Biochemist: The site on this Myxococcus DUF4031 domain-containing protein mixes greasy side chains with arginines, so a binder has to cover hydrophobic surface while accommodating charge. We start from a 69-residue minibinder.

Target: MTVYVDALVNYGLRGKSAQVRRVFARGSCHLFTDSLDLTELHAVAARIGMRRAWFQTDGDLPHYDLNDVRRAAAVAAGAVEVDKRKTVECIRLHRAAKRRAP

Starting binder: SKEIEELFFQILDAAHKSDKKAGLKLFKKMMKLKGVSEKEYQKKKKKFLILFNQFVEENKIRDEAKKNQ

The predicted pose of the binder on its target:
Amino acid sequence: MTVYVDALVNYGLRGKSAQVRRVFARGSCHLFTDSLDLTELHAVAARIGMRRAWFQTDGDLPHYDLNDVRRAAAVAAGAVEVDKRKTVECIRLHRAAKRRAP
Amino acid sequence: SKEIEELFFQILDAAHKSDKKAGLKLFKKMMKLKGVSEKEYQKKKKKFLILFNQFVEENKIRDEAKKNQ
């Protein structure tokens, strides 16, 4: 399994609606991969009930944003818990792949 | 167990479809497989319904946030 979740972090939700703040009240994390082929990432996301429209590419990281409940579901679906170093490695990998595409 | 895991993911699918009736039926099946007494089932059912509705509401909130981007 090359699909990962990092730690739940409170990123500050200033400017977000009260409803969005409730969804992420206990923090948010990333569901992401170290593969350039995103098939497995999208499959895991779909299994835990994430809709494809919620997929994000900001910060040069293809990912889904998960709250605490969805993070637990992702781990149950086989996602591997990792620390920030893995997230940075994956950002670098995806950023490098974008450079080779000019 | 594998059966319990599959029921868990089927419950998430029911929440994706906003189908509370299907979700509760699957939850009852899960509790029977785990050997939960009727008394414990009624306590867990209350918590389950709260969590299920939170999943359905989360989906609506995420969809509305995406529309307004």

Structural biologist: Every structure and binding outcome here is computed, and nothing is measured. The binder docks through helices 1 and 3. Each step mutates the reference, the best binder so far.

Biochemist: Binder Glu58 touches target Val23, Asn67 and Arg70, while Asn59 packs on target Trp54 and hydrogen-bonds to Arg70. Would Glu58Lys with Asn59Gln help or hurt?

Structural biologist: Hurt badly, the prediction says. No reliable complex emerges. Lysine puts a positive charge where a salt bridge to Arg70 stood, a plausible cause, though glutamine may contribute.

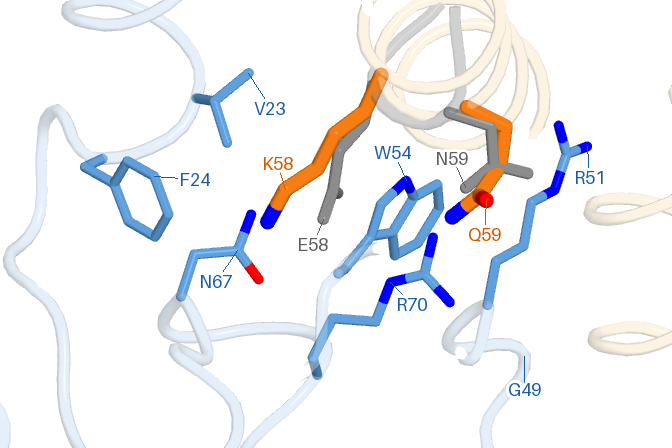
Glu58Lys and Asn59Gln overlaid on the earlier pose near target Trp54 and Arg70, with old side chains gray, new ones orange and target residues blue. The close-ups each come from a single predicted structure, whose polar contacts are dashed; the text counts only contacts that most of the models share.

Biochemist: Take Glu58Phe, with Phe55Leu beside target Val69 and Arg70, and Ile61Leu against target Gln19, Val20 and Val23. Improvement or regression?

Structural biologist: A predicted improvement, and the new reference. Both leucines keep the old contacts. Phe58 gives up the salt bridge but packs on target Val23, Phe24, Met50, Trp54, Leu66 and Asn67. Filling that largely hydrophobic pocket probably helps, although no mutation is isolated.

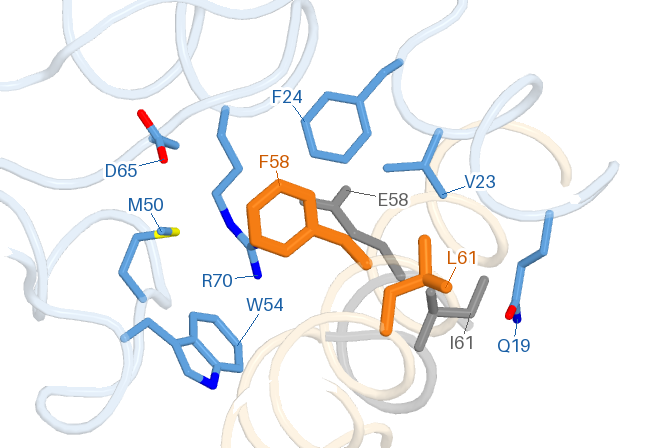
Glu58Phe and Ile61Leu near target Val23, Phe24, Met50 and Trp54.

Biochemist: Binder Phe9 rests on target Arg47, Ala76 and Ala77, Phe58 occupies the pocket, and Arg62 lies on target Trp54. Phe9Trp, Phe58Met and Arg62Trp: keep or cut?

Structural biologist: Cut; predicted binding worsens sharply. The docking becomes uncertain. Two bulky tryptophans may crowd the interface, or the pocket may miss its ring.

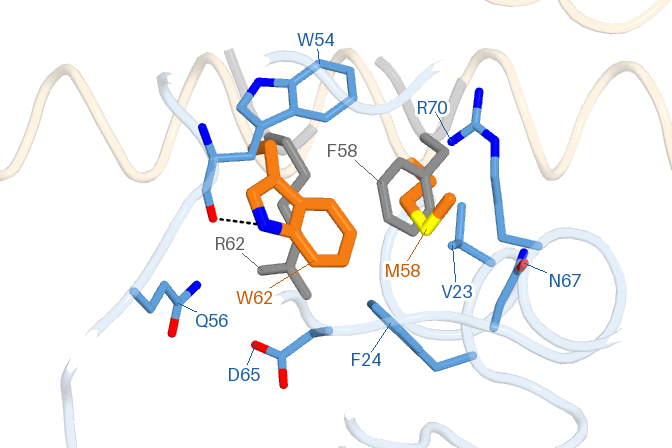
Phe58Met and Arg62Trp near target Val23, Phe24 and Trp54.

Biochemist: Binder Leu12 packs on target Ile48 and Ala73. Could Leu12Glu weaken the interaction?

Structural biologist: Yes, it likely weakens it greatly, with no trustworthy pose predicted. A carboxylate against those hydrocarbon side chains would presumably shed water without gaining a partner.

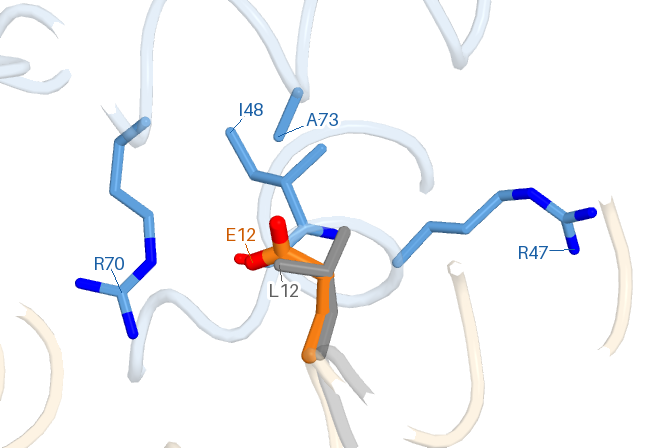
Leu12Glu overlaid on the earlier pose near target Ile48 and Ala73.

Biochemist: Binder Glu5 has no stable contact, Leu55 touches target Val69 and Arg70, and Lys66 packs on target Ala53 and hydrogen-bonds to its backbone. Your estimate for Glu5Val, Leu55Gly and Lys66Ala?

Structural biologist: Binding is preserved, by this estimate, and the reference stands. Val5 grazes target Ala76, Gly55 only brushes Arg70, and Ala66 still meets Ala53. These positions seem tolerant, unless the effects cancel.

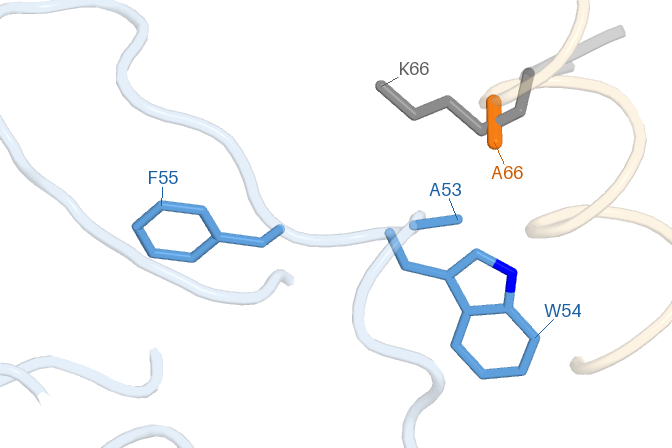
Lys66Ala beside target Ala53 and Trp54.

Biochemist: Would Arg62Met alone help or hurt, given that binder Arg62 packs on target Trp54?

Structural biologist: It is predicted to help, and becomes the reference. Met62 still lies on Trp54, and binder Glu5 gains a salt bridge to target Arg47. A flexible, neutral chain probably covers the ring without adding positive charge to an arginine-rich site.

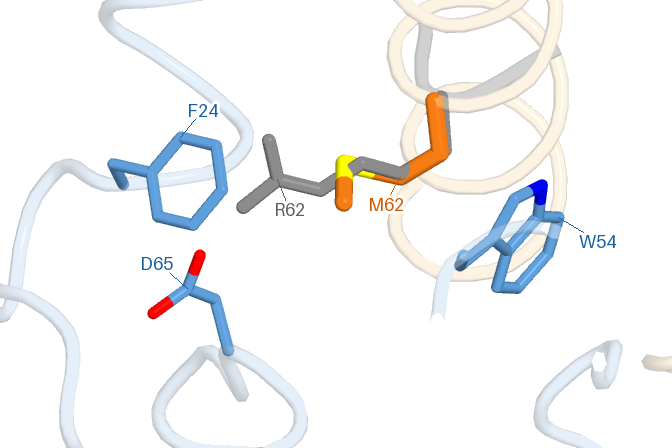
Arg62Met near target Phe24, Trp54 and Asp65.

Biochemist: Binder Asn59 now packs on target Arg51 and Trp54. Is Asn59Asp an improvement or a regression?

Structural biologist: A regression in the model, so it is dropped. Asp59 keeps Trp54, loses Arg51 and forms a salt bridge with target Arg70. In this setting, the pairing may not repay the cost of desolvating the charge.

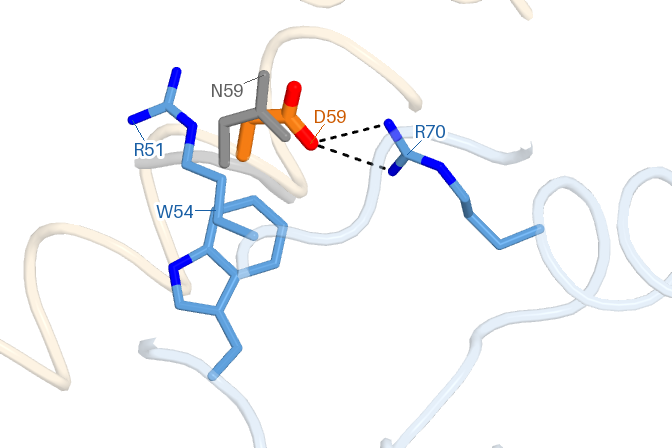
Asn59Asp among target Arg51, Trp54 and Arg70.

Biochemist: Binder His16 packs and hydrogen-bonds at target Gly49 and Arg51. Binder Gln54 skims target Arg22, Asp68 and their neighbors. Your call on His16Ser with Gln54Glu?

Structural biologist: Keep; predicted binding improves, giving a new reference. Ser16 still touches Gly49 and keeps the backbone hydrogen bond to Arg51. Glu54 pairs with target Arg26 despite the nearby Asp68, and binder Leu61 and Met62 reach target Phe24. Either the ion pair or the closer fit could be responsible.

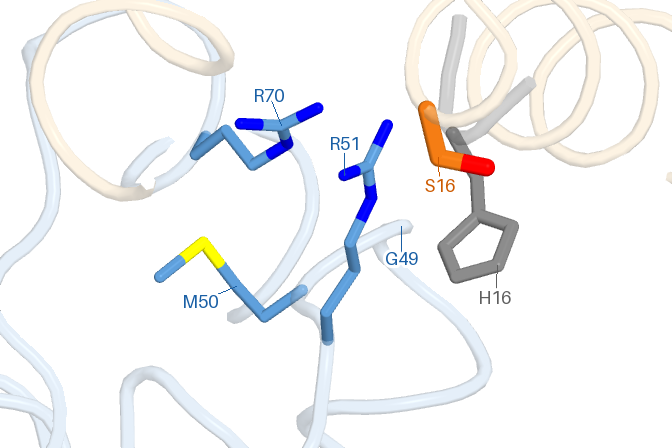
His16Ser beside target Gly49, Met50 and Arg51.

Biochemist: Binder Glu5 grazes target Ala76, Asn59 touches target Trp54, and Leu61 covers target Gln19, Val20, Val23 and Phe24. Could Glu5His, Asn59Thr and Leu61Gln weaken binding?

Structural biologist: Yes, severely, according to the prediction, which finds no dependable placement. I suspect the polar glutamine on that greasy patch, but threonine also suits a helix poorly.

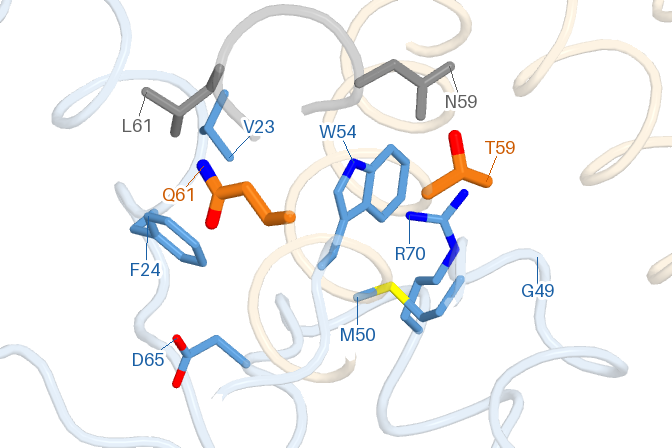
Leu61Gln and Asn59Thr overlaid on the earlier pose near target Val23, Phe24 and Trp54.

Biochemist: What is your estimate for Glu5Ala, at that glancing contact, with Met62Ile, where methionine spans target Phe24 and Trp54?

Structural biologist: Much weaker binding, by this estimate. Ala5 makes no lasting contact, and Ile62 keeps only Trp54. A beta-branched side chain may fit poorly here, but the contacts hardly explain so large a drop.

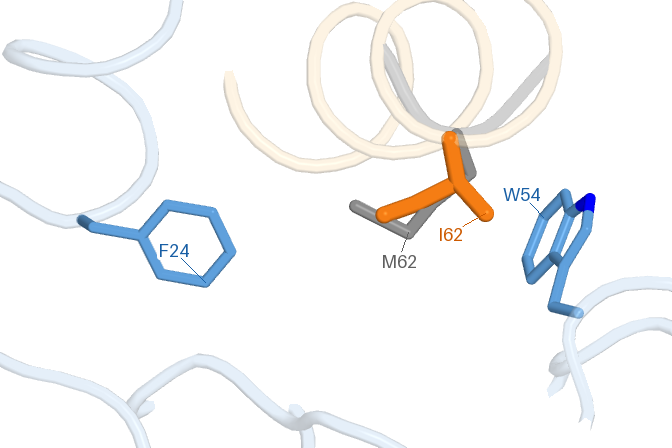
Met62Ile beside target Phe24 and Trp54.

Biochemist: Binder Lys60 brushes target Gln19. Asp63 salt-bridges to target Arg51 and hydrogen-bonds to Trp54. Would Lys60Ser and Asp63Trp help or hurt?

Structural biologist: Neither, really, in the model, so the reference stays. Ser60 still brushes Gln19, while Trp63 packs on target Arg51, Ala53 and Trp54, perhaps making up for the lost polar bonds.

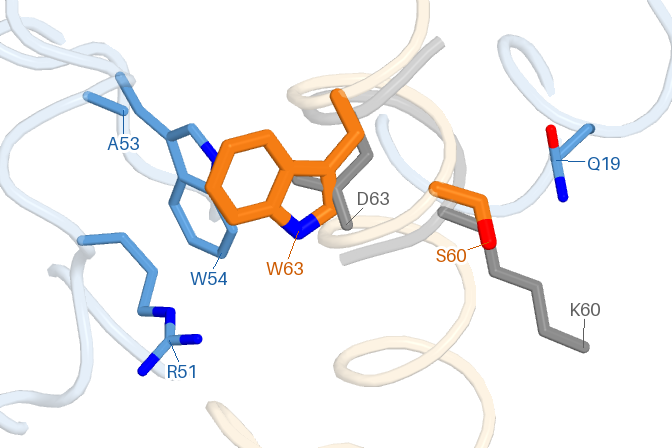
Asp63Trp and Lys60Ser near target Gln19, Arg51, Ala53 and Trp54.

Biochemist: Binder Glu54 pairs with target Arg26, and Phe58 fills the pocket. Are Glu54Arg and Phe58Tyr an improvement or a regression?

Structural biologist: A predicted regression. Arg54 trades Arg26 for target Asp68, Arg22 and Val23. Tyr58 keeps most of the packing and hydrogen-bonds to the backbone of target Asp65. Burying a hydroxyl or placing arginine among arginines may outweigh the new bonds.

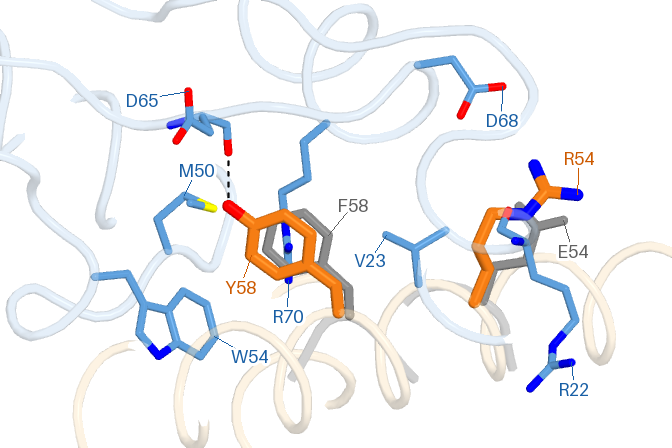
Phe58Tyr and Glu54Arg near target Arg22, Trp54, Asp65 and Asp68.

Biochemist: Binder Ser16 touches target Gly49 and Arg51, and Leu61 covers the greasy patch. Ser16Val with Leu61Val: keep or cut?

Structural biologist: Cut; modelled binding worsens. Val16 keeps serine's contacts, but Val61 falls short of target Phe24. Reduced bulk at 61 could matter, as could valine's modest helix propensity.

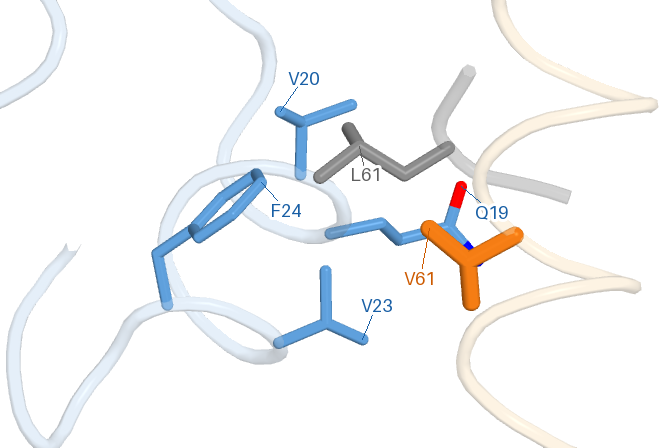
Leu61Val against target Gln19, Val20, Val23 and Phe24.

Biochemist: Binder Glu5 still grazes target Ala76, and Asn59 touches target Trp54. Could Glu5Ile with Asn59Asp weaken binding?

Structural biologist: Unlikely; they are predicted to strengthen it, and both enter the reference. Asp59 again pairs with target Arg70. Ile5 only grazes Ala76, but binder Phe8 gains target Val69 and Ala72, and Phe9 gains Ala73, suggesting that helix 1 seats better. Asn59Asp alone lost ground earlier, so the difference may come from Ile5 or from the intervening Ser16 and Glu54.

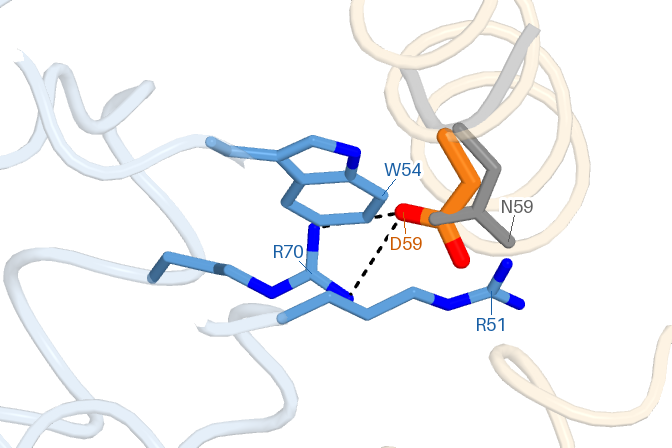
Asn59Asp near target Arg51, Trp54 and Arg70.

Biochemist: Binder Leu51 touches target Val69, Glu57 binds target Gln19 and Arg22, and Phe58 sits in the pocket. Your estimate for Leu51Phe, Glu57Lys and Phe58Arg?

Structural biologist: Binding weakens, by this estimate. Phe51 keeps Val69, but Lys57 faces the like charge of Arg22. Arg58 pairs with target Asp68 and retains only Val23 from the pocket. Repulsion and lost packing probably both count.

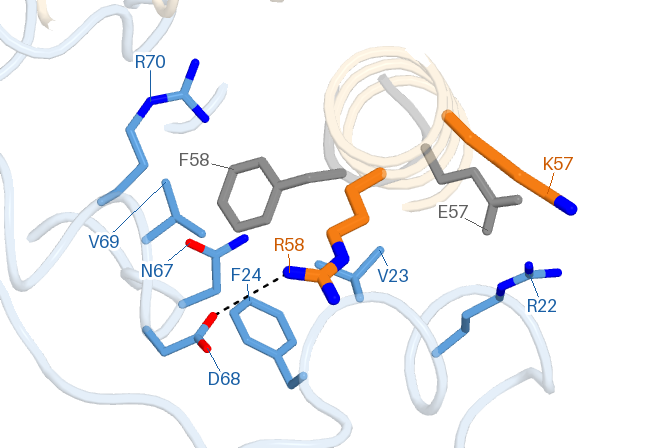
Phe58Arg and Glu57Lys near target Arg22, Val23, Phe24 and Asp68.

Biochemist: Would Leu61Ile on the greasy patch, with Lys66Leu where lysine touches target Ala53, help or hurt?

Structural biologist: Neither, the prediction says, and the reference holds. Ile61 loses target Phe24, while Leu66 adds target Trp54. So the Phe24 contact seems dispensable here, and its loss may not explain the valine result.

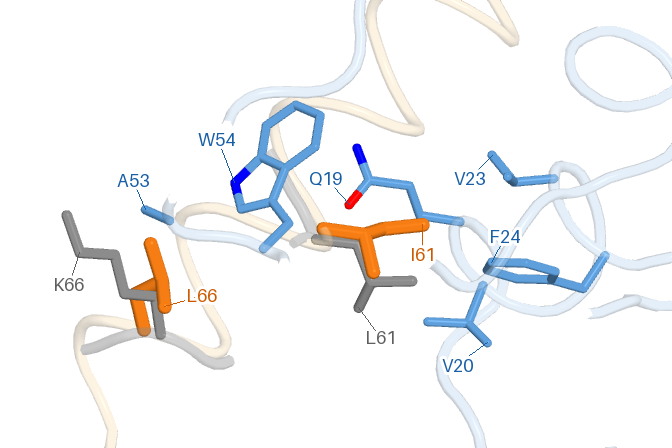
Leu61Ile and Lys66Leu near target Val23, Phe24, Ala53 and Trp54.

Biochemist: And Lys66Ala alone, at that Ala53 contact? Improvement or regression?

Structural biologist: Neither; it is predicted to perform on par and is not carried forward. Alanine still touches target Ala53, so lysine's length and charge apparently add little.

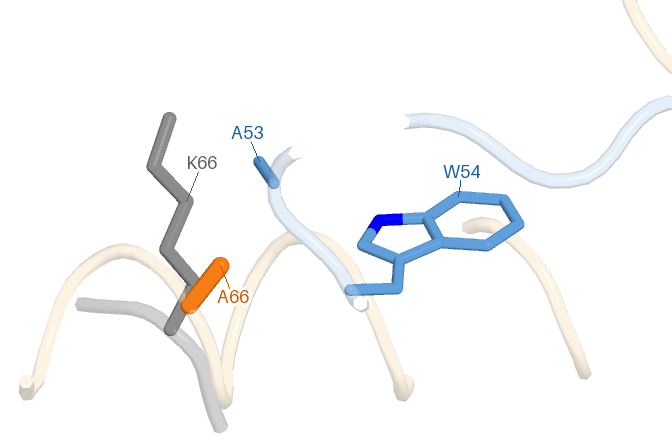
Lys66Ala next to target Ala53 and Trp54.

Biochemist: Binder Phe9 packs on target Arg47, Ala73, Ala76 and Ala77, while Lys60 skims target Gln19. Your call on Phe9Tyr with Lys60Arg?

Structural biologist: Cut; expected binding worsens. Arg60 remains peripheral. Tyr9 hydrogen-bonds to the backbones of Ala76 and Ala77 but no longer packs on Ala76. The hydroxyl may cost more to bury than it returns, though it is not tested alone.

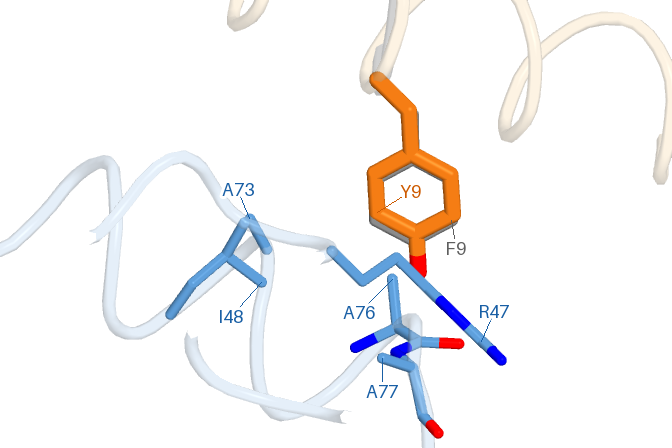
Phe9Tyr among target Arg47, Ala73, Ala76 and Ala77.

Biochemist: Beside Phe9, binder Phe8 covers target Val69, Ala72 and Ala73. Could Phe8Ile with Phe9Pro weaken binding?

Structural biologist: Yes, the predicted loss is large. Ile8 just brushes Ala73 and Ala76, and Pro9 retains only Arg47. Most of the packing on the target's alanines disappears, and proline probably distorts helix 1.

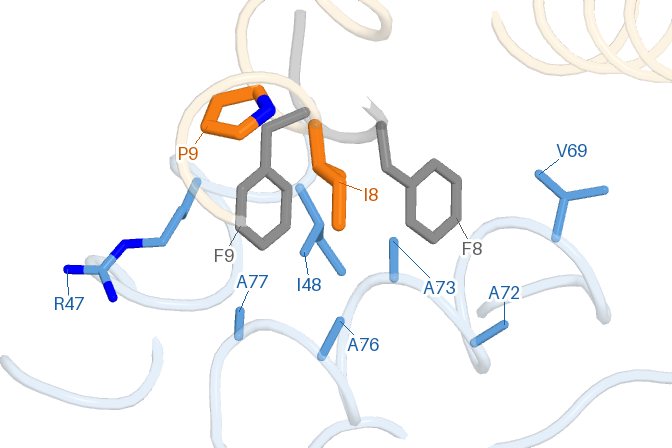
Phe9Pro and Phe8Ile near target Arg47, Val69, Ala73 and Ala76.

Biochemist: Which design comes out best overall?

Structural biologist: The one carrying Glu5Ile, His16Ser, Gln54Glu, Phe55Leu, Glu58Phe, Asn59Asp, Ile61Leu and Arg62Met. Its interface is confidently modelled, and it is predicted to bind far better than the starting binder.

Final binder: SKEIIELFFQILDAASKSDKKAGLKLFKKMMKLKGVSEKEYQKKKKKFLILFNELVEFDKLMDEAKKNQ

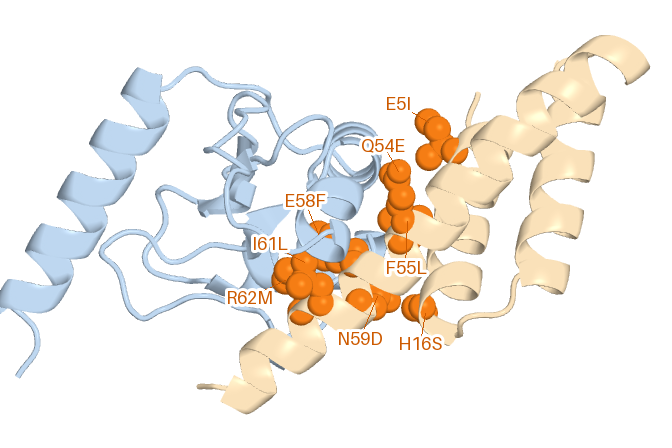
The final complex, with the target pale blue, the binder pale orange and side chains that differ from the start as orange spheres.

Biochemist: So what does this target want from a binder?

Structural biologist: The predictions favor a hydrophobic center on both helices. Helix 1 supplies Phe8 and Phe9 against the target's alanines, and Leu12 against target Ile48. Helix 3 supplies Phe58 in the pocket lined by target Val23, Phe24, Met50 and Trp54, leucine or isoleucine at 61, and methionine at 62.

Around that center, they favor acids facing the target's arginines: binder Glu6 with Arg47, Glu54 with Arg26, Glu57 with Arg22 and, depending on context, Asp59 with Arg70. Binder positions 55, 63 and 66 look more forgiving.

The models disfavor charge at binder position 12 and, judging from combined mutations, positive charge at 57 or 58, tyrosine at 9 or 58, glutamine at 61, isoleucine at 62 and proline at 9. An extra hydrogen bond or salt bridge does not by itself promise better predicted binding, especially where it displaces hydrophobic packing.